Engineer: The surface this nanobody covers is a stretch of beta sheet and its neighbouring loops on a PepSY domain-containing protein from Methanothrix.

The target sequence is: MDAKGAAMAAKKYFQDTKSIIKFIFETISVKRDGDNWEVICLVQDLFEDAGKEFKVIVDSEGAILDVERLSQIPC

The starting nanobody is: QVQLVESGGGLVQAGGSLRLSCAASGRTDGIYVMGWYRQAPGKQRELVAAILNSGSTAYGDFVKGRFTISRGNAKNTVYLQMNSLSVEDTAVYYCAAQVRQPHPYSIAGFWYKTYWGQGTQVTVSS

Predicted starting complex, target first:
């Protein structure tokens, strides 16, 4: 698993779990966290001004271990 | 800033078709996605269709293949082809554009701000 794969796994998590599947996904950073990957990302629904930033922990197999909301960006 | 000008709305019989247009002007270089929302009286606004600067598209679940969003030659104009219209499609249709802008308090340093058109009425008669 590389950084690109970790970012795509985080994106897929939001695609699979949101009741609204249409959104903007921006990778802010991806870095090693021991044997895992830490993905920081922006998730903002299409045509909504409020956005949310998350930390997603991805293991070496691409499984999502944790998702933490870091912020909500008001318009 | 971005200004959006809609056209193509009107009255149509059920089963018919309409084509909506939206032209963007102003500082259009930061537009990430353009598309359409609609709102019927007494209902919440809902996504109809969107097209990203990459060309990828998204549609609301109610569209069920009846509508197609496309982009014009200049890339600042989008079209919505609406086929097989029913009374339930009666609403005001709003063009929207989401533009990447700086945000001093986000971790990313930016966010996406939405600009809206004035809306165009689509009325489907039975």
């Amino acid at each position: 698993m590389d950084a690109k794969g970790a970012a795509m796994a985080a994106k897929k998590y939001f695609q699979d779990t949101k009741s609204i599947i249409k959104f903007i996904f921006e990778t802010i950073s991806v870095k090693r966290d021991g044997d895992n990957w830490e993905v920081i990302c922006l998730v903002q629904d299409l045509f909504e001004d409020a956005g949310k930033e998350f930390k997603v922990i991805v293991d070496s197999e691409g499984a999502i271990l944790d998702v933490e909301r870091l912020s909500q960006i008001p318009c | 800033q971005v200004q959006l000008v809609e056209s193509g709305g009107g009255l149509v019989q059920a089963g018919g078709s309409l084509r909506l247009s939206c032209a963007a002007s102003g500082r259009t270089d930061g537009i990430y996605v353009m598309g359409w929302y609609r709102q019927a009286p007494g209902k919440q606004r809902e996504l109809v269709a969107a097209i990203l600067n990459s060309g990828s598209t998204a549609y609301g679940d109610f569209v069920k293949g009846r509508f197609t969003i496309s982009r014009g030659n200049a890339k600042n104009t989008v079209y919505l082809q609406m086929n097989s219209l029913s009374v339930e499609d009666t609403a005001v249709y709003y063009c929207a554009a989401q533009v990447r802008q700086p945000h001093p308090y986000s971790i990313a340093g930016f966010w996406y701000k939405t600009y809206w058109g004035q809306g165009t009425q689509v009325t489907v008669s039975s």

Analyst: That surface mixes hydrophobic residues, including I24, I28, L46, F47 and I73, with charged ones such as K22, E26, D49 and E53. The binder's long CDR3 lies across the strands, while framework and CDR residues surround target F47. Numbering is sequential along each chain, with no antibody scheme. All structures and binding effects here are inferred by computation rather than observed.

Engineer: Is M34→Y with Y112→I in the binder harmful or helpful?

Analyst: Harmful, according to the prediction. In the parent, meaning the best design so far, Y112 of CDR3 lies against target I24, E26, L42 and Q44, hydrogen bonding to E26 and, through its backbone, to Q44. M34 of CDR1 only grazes target F47. Isoleucine lacks tyrosine's ring and hydroxyl, a plausible cost, but the variant cannot be placed reliably and neither substitution is isolated.

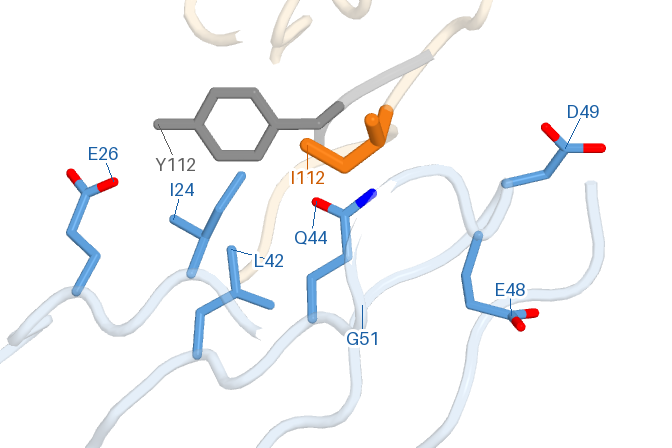
Binder Y112→I beside target I24, E26, L42 and Q44, with the old side chain gray, the new one orange and target residues blue. Dashes in these pictures mark polar contacts in a single prediction; the text follows the consensus of the predictions, so the two can differ.

Engineer: Does Y32→L make the nanobody bind better?

Analyst: No, predicted binding stays about the same. Tyrosine and leucine at this CDR1 position both rest against target I24, suggesting that an aliphatic side chain serves as well as a ring. Binder Y112 loses its packing with target Q44 at no evident cost. The parent stays.

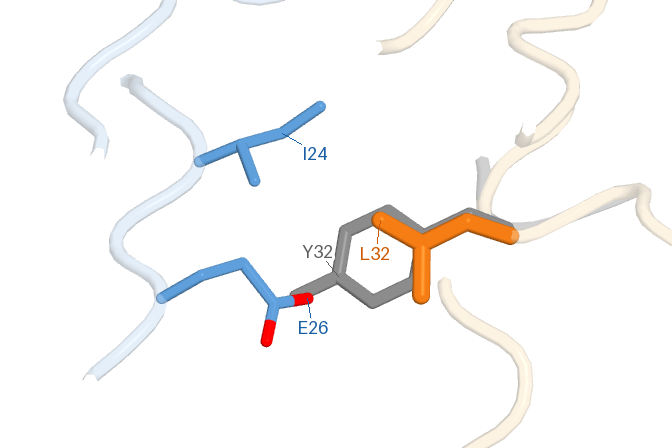
Binder Y32→L beside target I24 and E26.

Engineer: What's the likely effect of I107→R with Y112→L?

Analyst: Likely a loss in binding. I107 in CDR3 nestles among target I28, E53 and L70, with its backbone hydrogen bonded to E53. Arginine brings charge to a partly hydrophobic spot, and leucine removes the ring and hydroxyl of binder Y112. Either could hurt, but there is no dependable model of the new contacts.

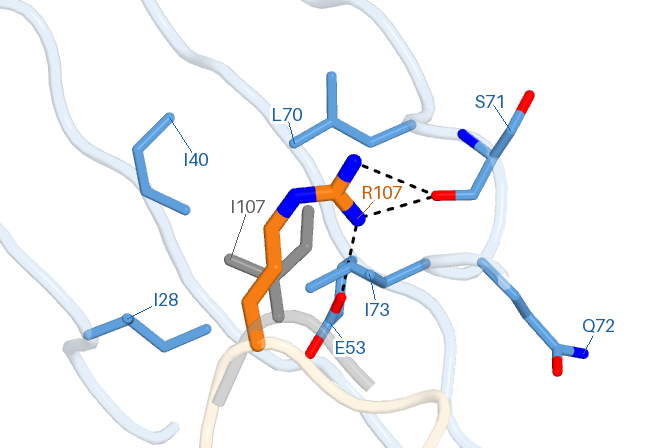
Binder I107→R among target I28, I40, E53 and L70.

Engineer: I need a binder at least as good as the parent. Does M34→K clear that bar?

Analyst: Yes, it is predicted to match the parent, though it doesn't replace it. Lysine, like methionine, hardly reaches target F47, so this position seems to contribute little directly to the interface.

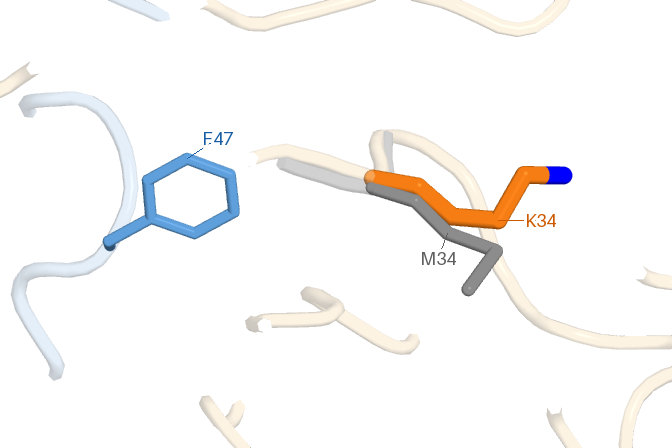
Binder M34→K near target F47.

Engineer: Can you tell me whether Y32→F with Y59→D improves or worsens binding?

Analyst: Neither; it looks neutral in the prediction. Phenylalanine keeps the contact with target I24, again suggesting that the hydroxyl is dispensable. In CDR2, Y59 only brushes target K22, whereas D59 makes a backbone hydrogen bond to it. That brings no evident net gain, and neither substitution is kept.

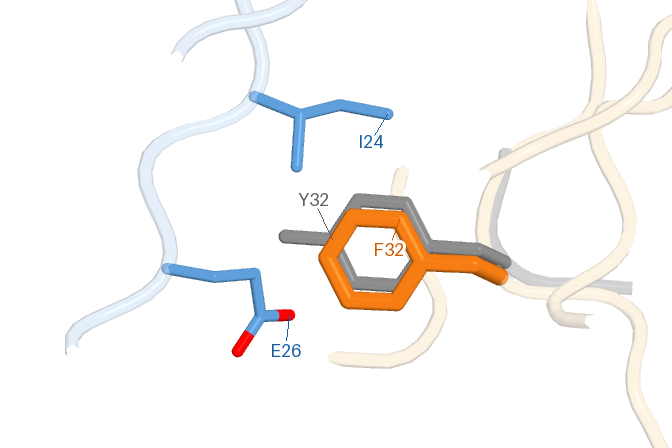
Binder Y32→F beside target I24 and E26.

Engineer: Is Y32→A with T114→D harmful or helpful?

Analyst: Apparently harmful, as modelled, and the bound arrangement is uncertain. T114 in CDR3 touches target F47 and hydrogen bonds to target D49 through both backbone and side chain. Aspartate would put like charges together, while alanine at binder position 32 offers target I24 less surface. Both are possible causes.

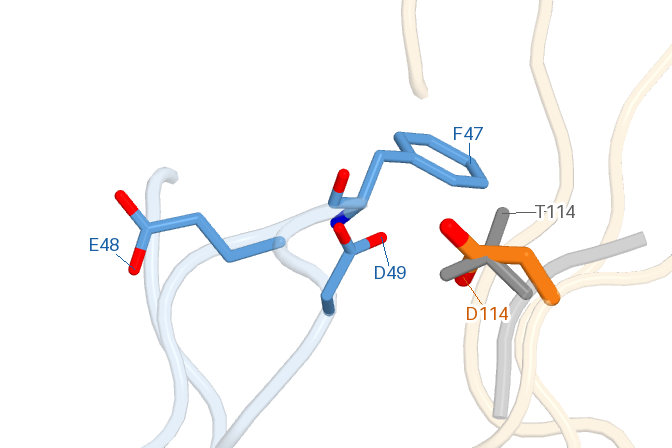
Binder T114→D beside target F47, E48 and D49.

Engineer: Does Q98→L with Y112→L make it bind better?

Analyst: No, it is predicted to bind worse. Q98 in CDR3 hydrogen bonds to the target backbone at D45, F47 and E48, and leans on L46 and F47. Leucine's side chain can supply neither those bonds nor the one from binder Y112 to target E26. Lost polar contacts are a reasonable inference, although the variant has no trustworthy placement.

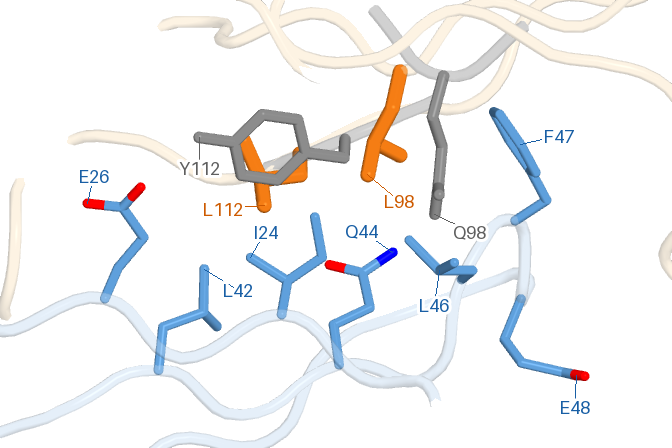
Binder Q98→L and Y112→L with target I24, E26, Q44, L46, F47 and E48.

Engineer: What's the likely effect of A58→E?

Analyst: Likely a gain in binding. Alanine at this CDR2 position simply touches target K22. Glutamate keeps that contact and adds a salt bridge to the lysine, which probably explains the gain. Elsewhere, binder Q98 picks up target I24, and binder L47 leaves target K22. This variant becomes the parent.

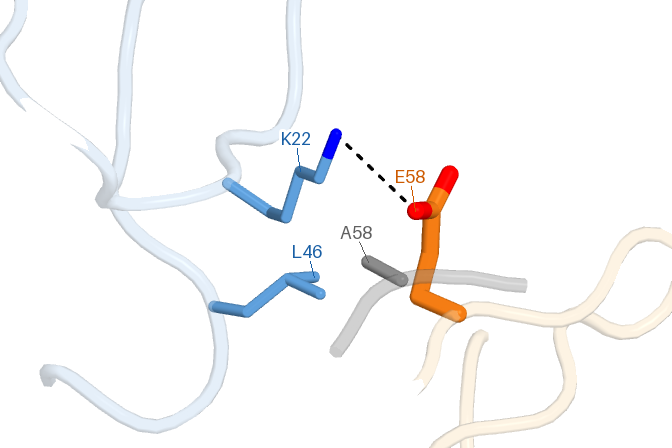
Binder A58→E beside target K22 and L46.

Engineer: I need something at least as good as that new parent. Does H103→W with A108→R qualify?

Analyst: No, it is predicted to fall short. Both positions are in CDR3: H103 meets target I73, while A108 sits against target I28 and makes a backbone hydrogen bond to target E53. Larger side chains might crowd this close approach, but without a reliable complex that remains a guess.

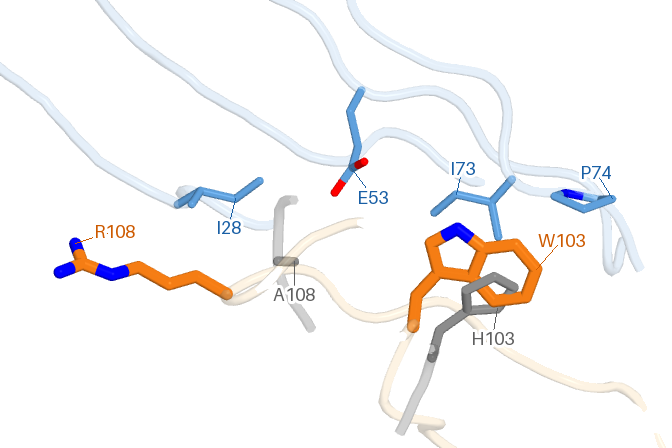
Binder H103→W and A108→R laid onto the parent's pose, with target I28, E53, I73 and P74.

Engineer: Does Y32→L with L52→F improve or worsen binding?

Analyst: It improves it, by the prediction. L32 keeps the contact with target I24. In CDR2, L52 has no consistent partner, whereas F52 reaches target L46. Binder L47 regains target K22, and binder K113 loses a salt bridge to target D49. Since Y32→L alone looks neutral on the earlier parent, the added hydrophobic contact from F52 is the likelier cause. Both substitutions carry forward.

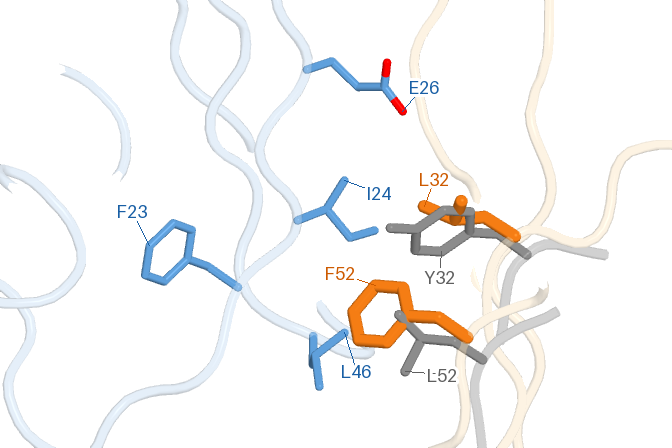
Binder Y32→L and L52→F with target F23, I24, E26 and L46.

Engineer: Is I107→P with A108→S harmful or helpful?

Analyst: Very harmful, the prediction suggests. In the parent, both residues hydrogen bond through their backbones to target E53 and cover target I28. Proline has no backbone NH to donate and restricts the loop's shape, while serine adds polarity beside a hydrophobic residue. That could unseat this part of CDR3, though no credible bound structure is available to show it.

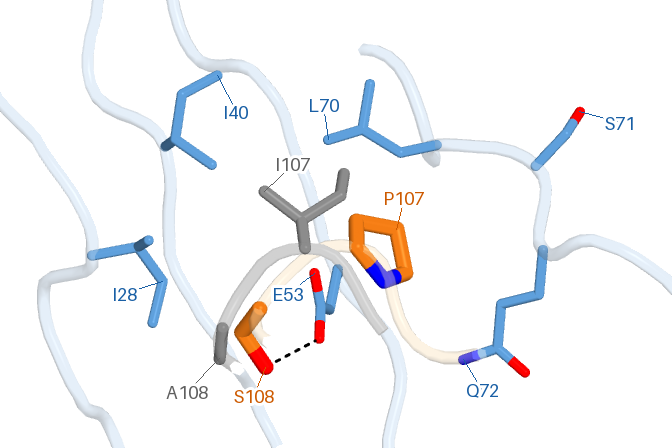
Binder I107→P and A108→S among target I28, I40, E53 and L70.

Engineer: Does F110→E make it bind better?

Analyst: No, computed binding is worse. The ring of F110 in CDR3 lies over target E26 and L42, while glutamate finds no lasting contact. It probably sacrifices packing and is repelled by E26. Binder D61 also loses target I20. Salt bridges appear from binder R100 to target E26 and from binder K113 to target D49, but apparently don't compensate.

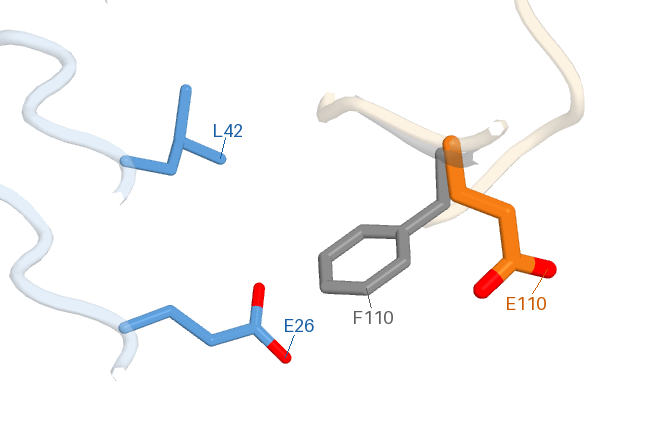
Binder F110→E beside target E26 and L42.

Engineer: What's the likely effect of A96→W with I107→L?

Analyst: Likely a large loss in binding. A96, at the base of CDR3, helps line the pocket around target F47, and tryptophan could fill the space that ring needs. Leucine at binder position 107 stays hydrophobic but presents a different shape to target I28, E53 and L70. The variant's placement is unresolved, and the two effects can't be separated.

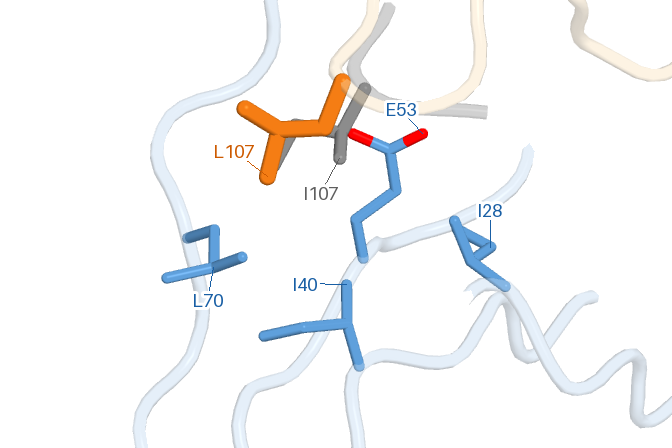
Binder I107→L among target I28, I40, E53 and L70.

Engineer: The bar is still the parent. Does Y59→W with H103→A clear it?

Analyst: Yes, and it is predicted to surpass it by a wide margin, becoming the new parent. The contacts don't explain so large a gain. Binder position 59 skims target K22 before and after, and position 103 goes from brushing target I73 and P74 to brushing only I73. Elsewhere, binder L47 trades target K22 for L46, and binder F110 gains target I28, while binder F52 and D61 lose target L46 and I20, respectively. The interface may be settling differently.

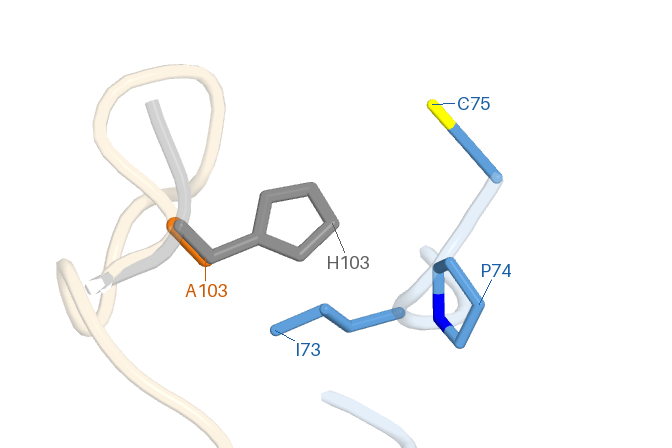
Binder H103→A beside target I73, P74 and C75.

Engineer: Can you tell me whether W111→Y with K113→Y improves or worsens binding?

Analyst: It worsens it, as modelled. W111 in CDR3 spans target D49, I73 and P74, and the smaller tyrosine keeps only I73 and P74. Binder Y113 settles against target D49, which the lysine scarcely reaches, but that seemingly doesn't replace tryptophan's broad surface. Removing a positive charge near an aspartate may also cost something.

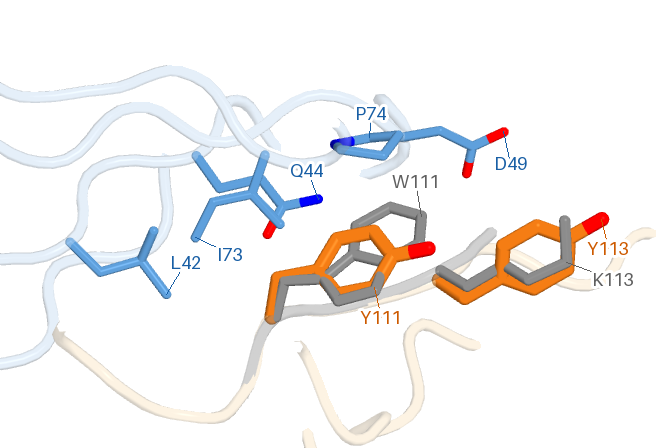
Binder W111→Y and K113→Y with target L42, Q44, D49, I73 and P74.

Engineer: Is W111→Y with Y112→H harmful or helpful?

Analyst: Harmful, going by the prediction. Binder Y111 again loses target D49. H112 preserves the hydrogen bonds to target E26 and Q44 and the contact with I24, but gives up the packing against E26. Binder T114 gains a hydrogen bond to the backbone of target F47. With those bonds in place, reduced aromatic surface at either position is a plausible cause.

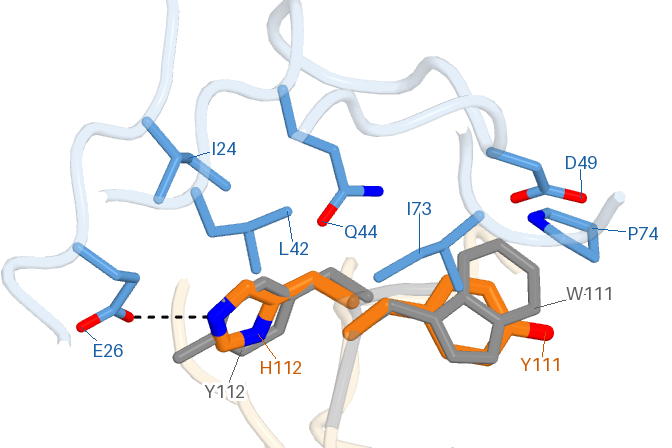
Binder W111→Y and Y112→H with target I24, E26, Q44, D49, I73 and P74.

Engineer: Which design comes out best overall?

Analyst: The one carrying Y32→L, L52→F, A58→E, Y59→W and H103→A. It is predicted to bind far better than the start, with a confidently modelled interface.

Its sequence is: QVQLVESGGGLVQAGGSLRLSCAASGRTDGILVMGWYRQAPGKQRELVAAIFNSGSTEWGDFVKGRFTISRGNAKNTVYLQMNSLSVEDTAVYYCAAQVRQPAPYSIAGFWYKTYWGQGTQVTVSS

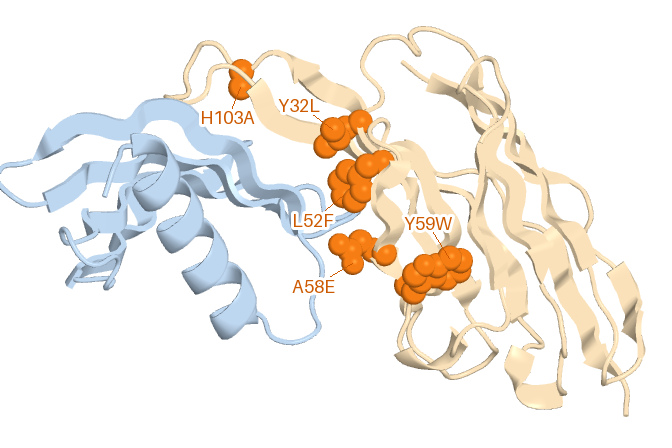
The final complex, with the target pale blue, the binder pale orange and side chains that differ from the start as orange spheres.

Engineer: So what does this target want from a binder?

Analyst: The predictions favor a largely hydrophobic pocket for target F47, lined by binder V33, Y37, L47, A50, A96 and W116. Around it they favor matched polar groups: binder Q98 for the target loop's backbone, T114 for target D49, and E58 for target K22. Target I24 accepts leucine or an aromatic ring at binder position 32.

Along CDR3, they favor I107 and A108 with backbones free to bond to target E53, followed by large aromatics: F110 over target E26, I28 and L42, W111 across target D49, I73 and P74, and Y112 against target I24 and E26. Binder F52 is favored alongside L32, though its contact doesn't persist, and W59 with A103 is favored as a pair for unclear reasons.

They disfavor glutamate at binder position 110. On the evidence of paired substitutions only, they also argue against bulk at 96 or 108, proline at 107, leucine at 98, aspartate at 114, and smaller side chains at 111 or 112.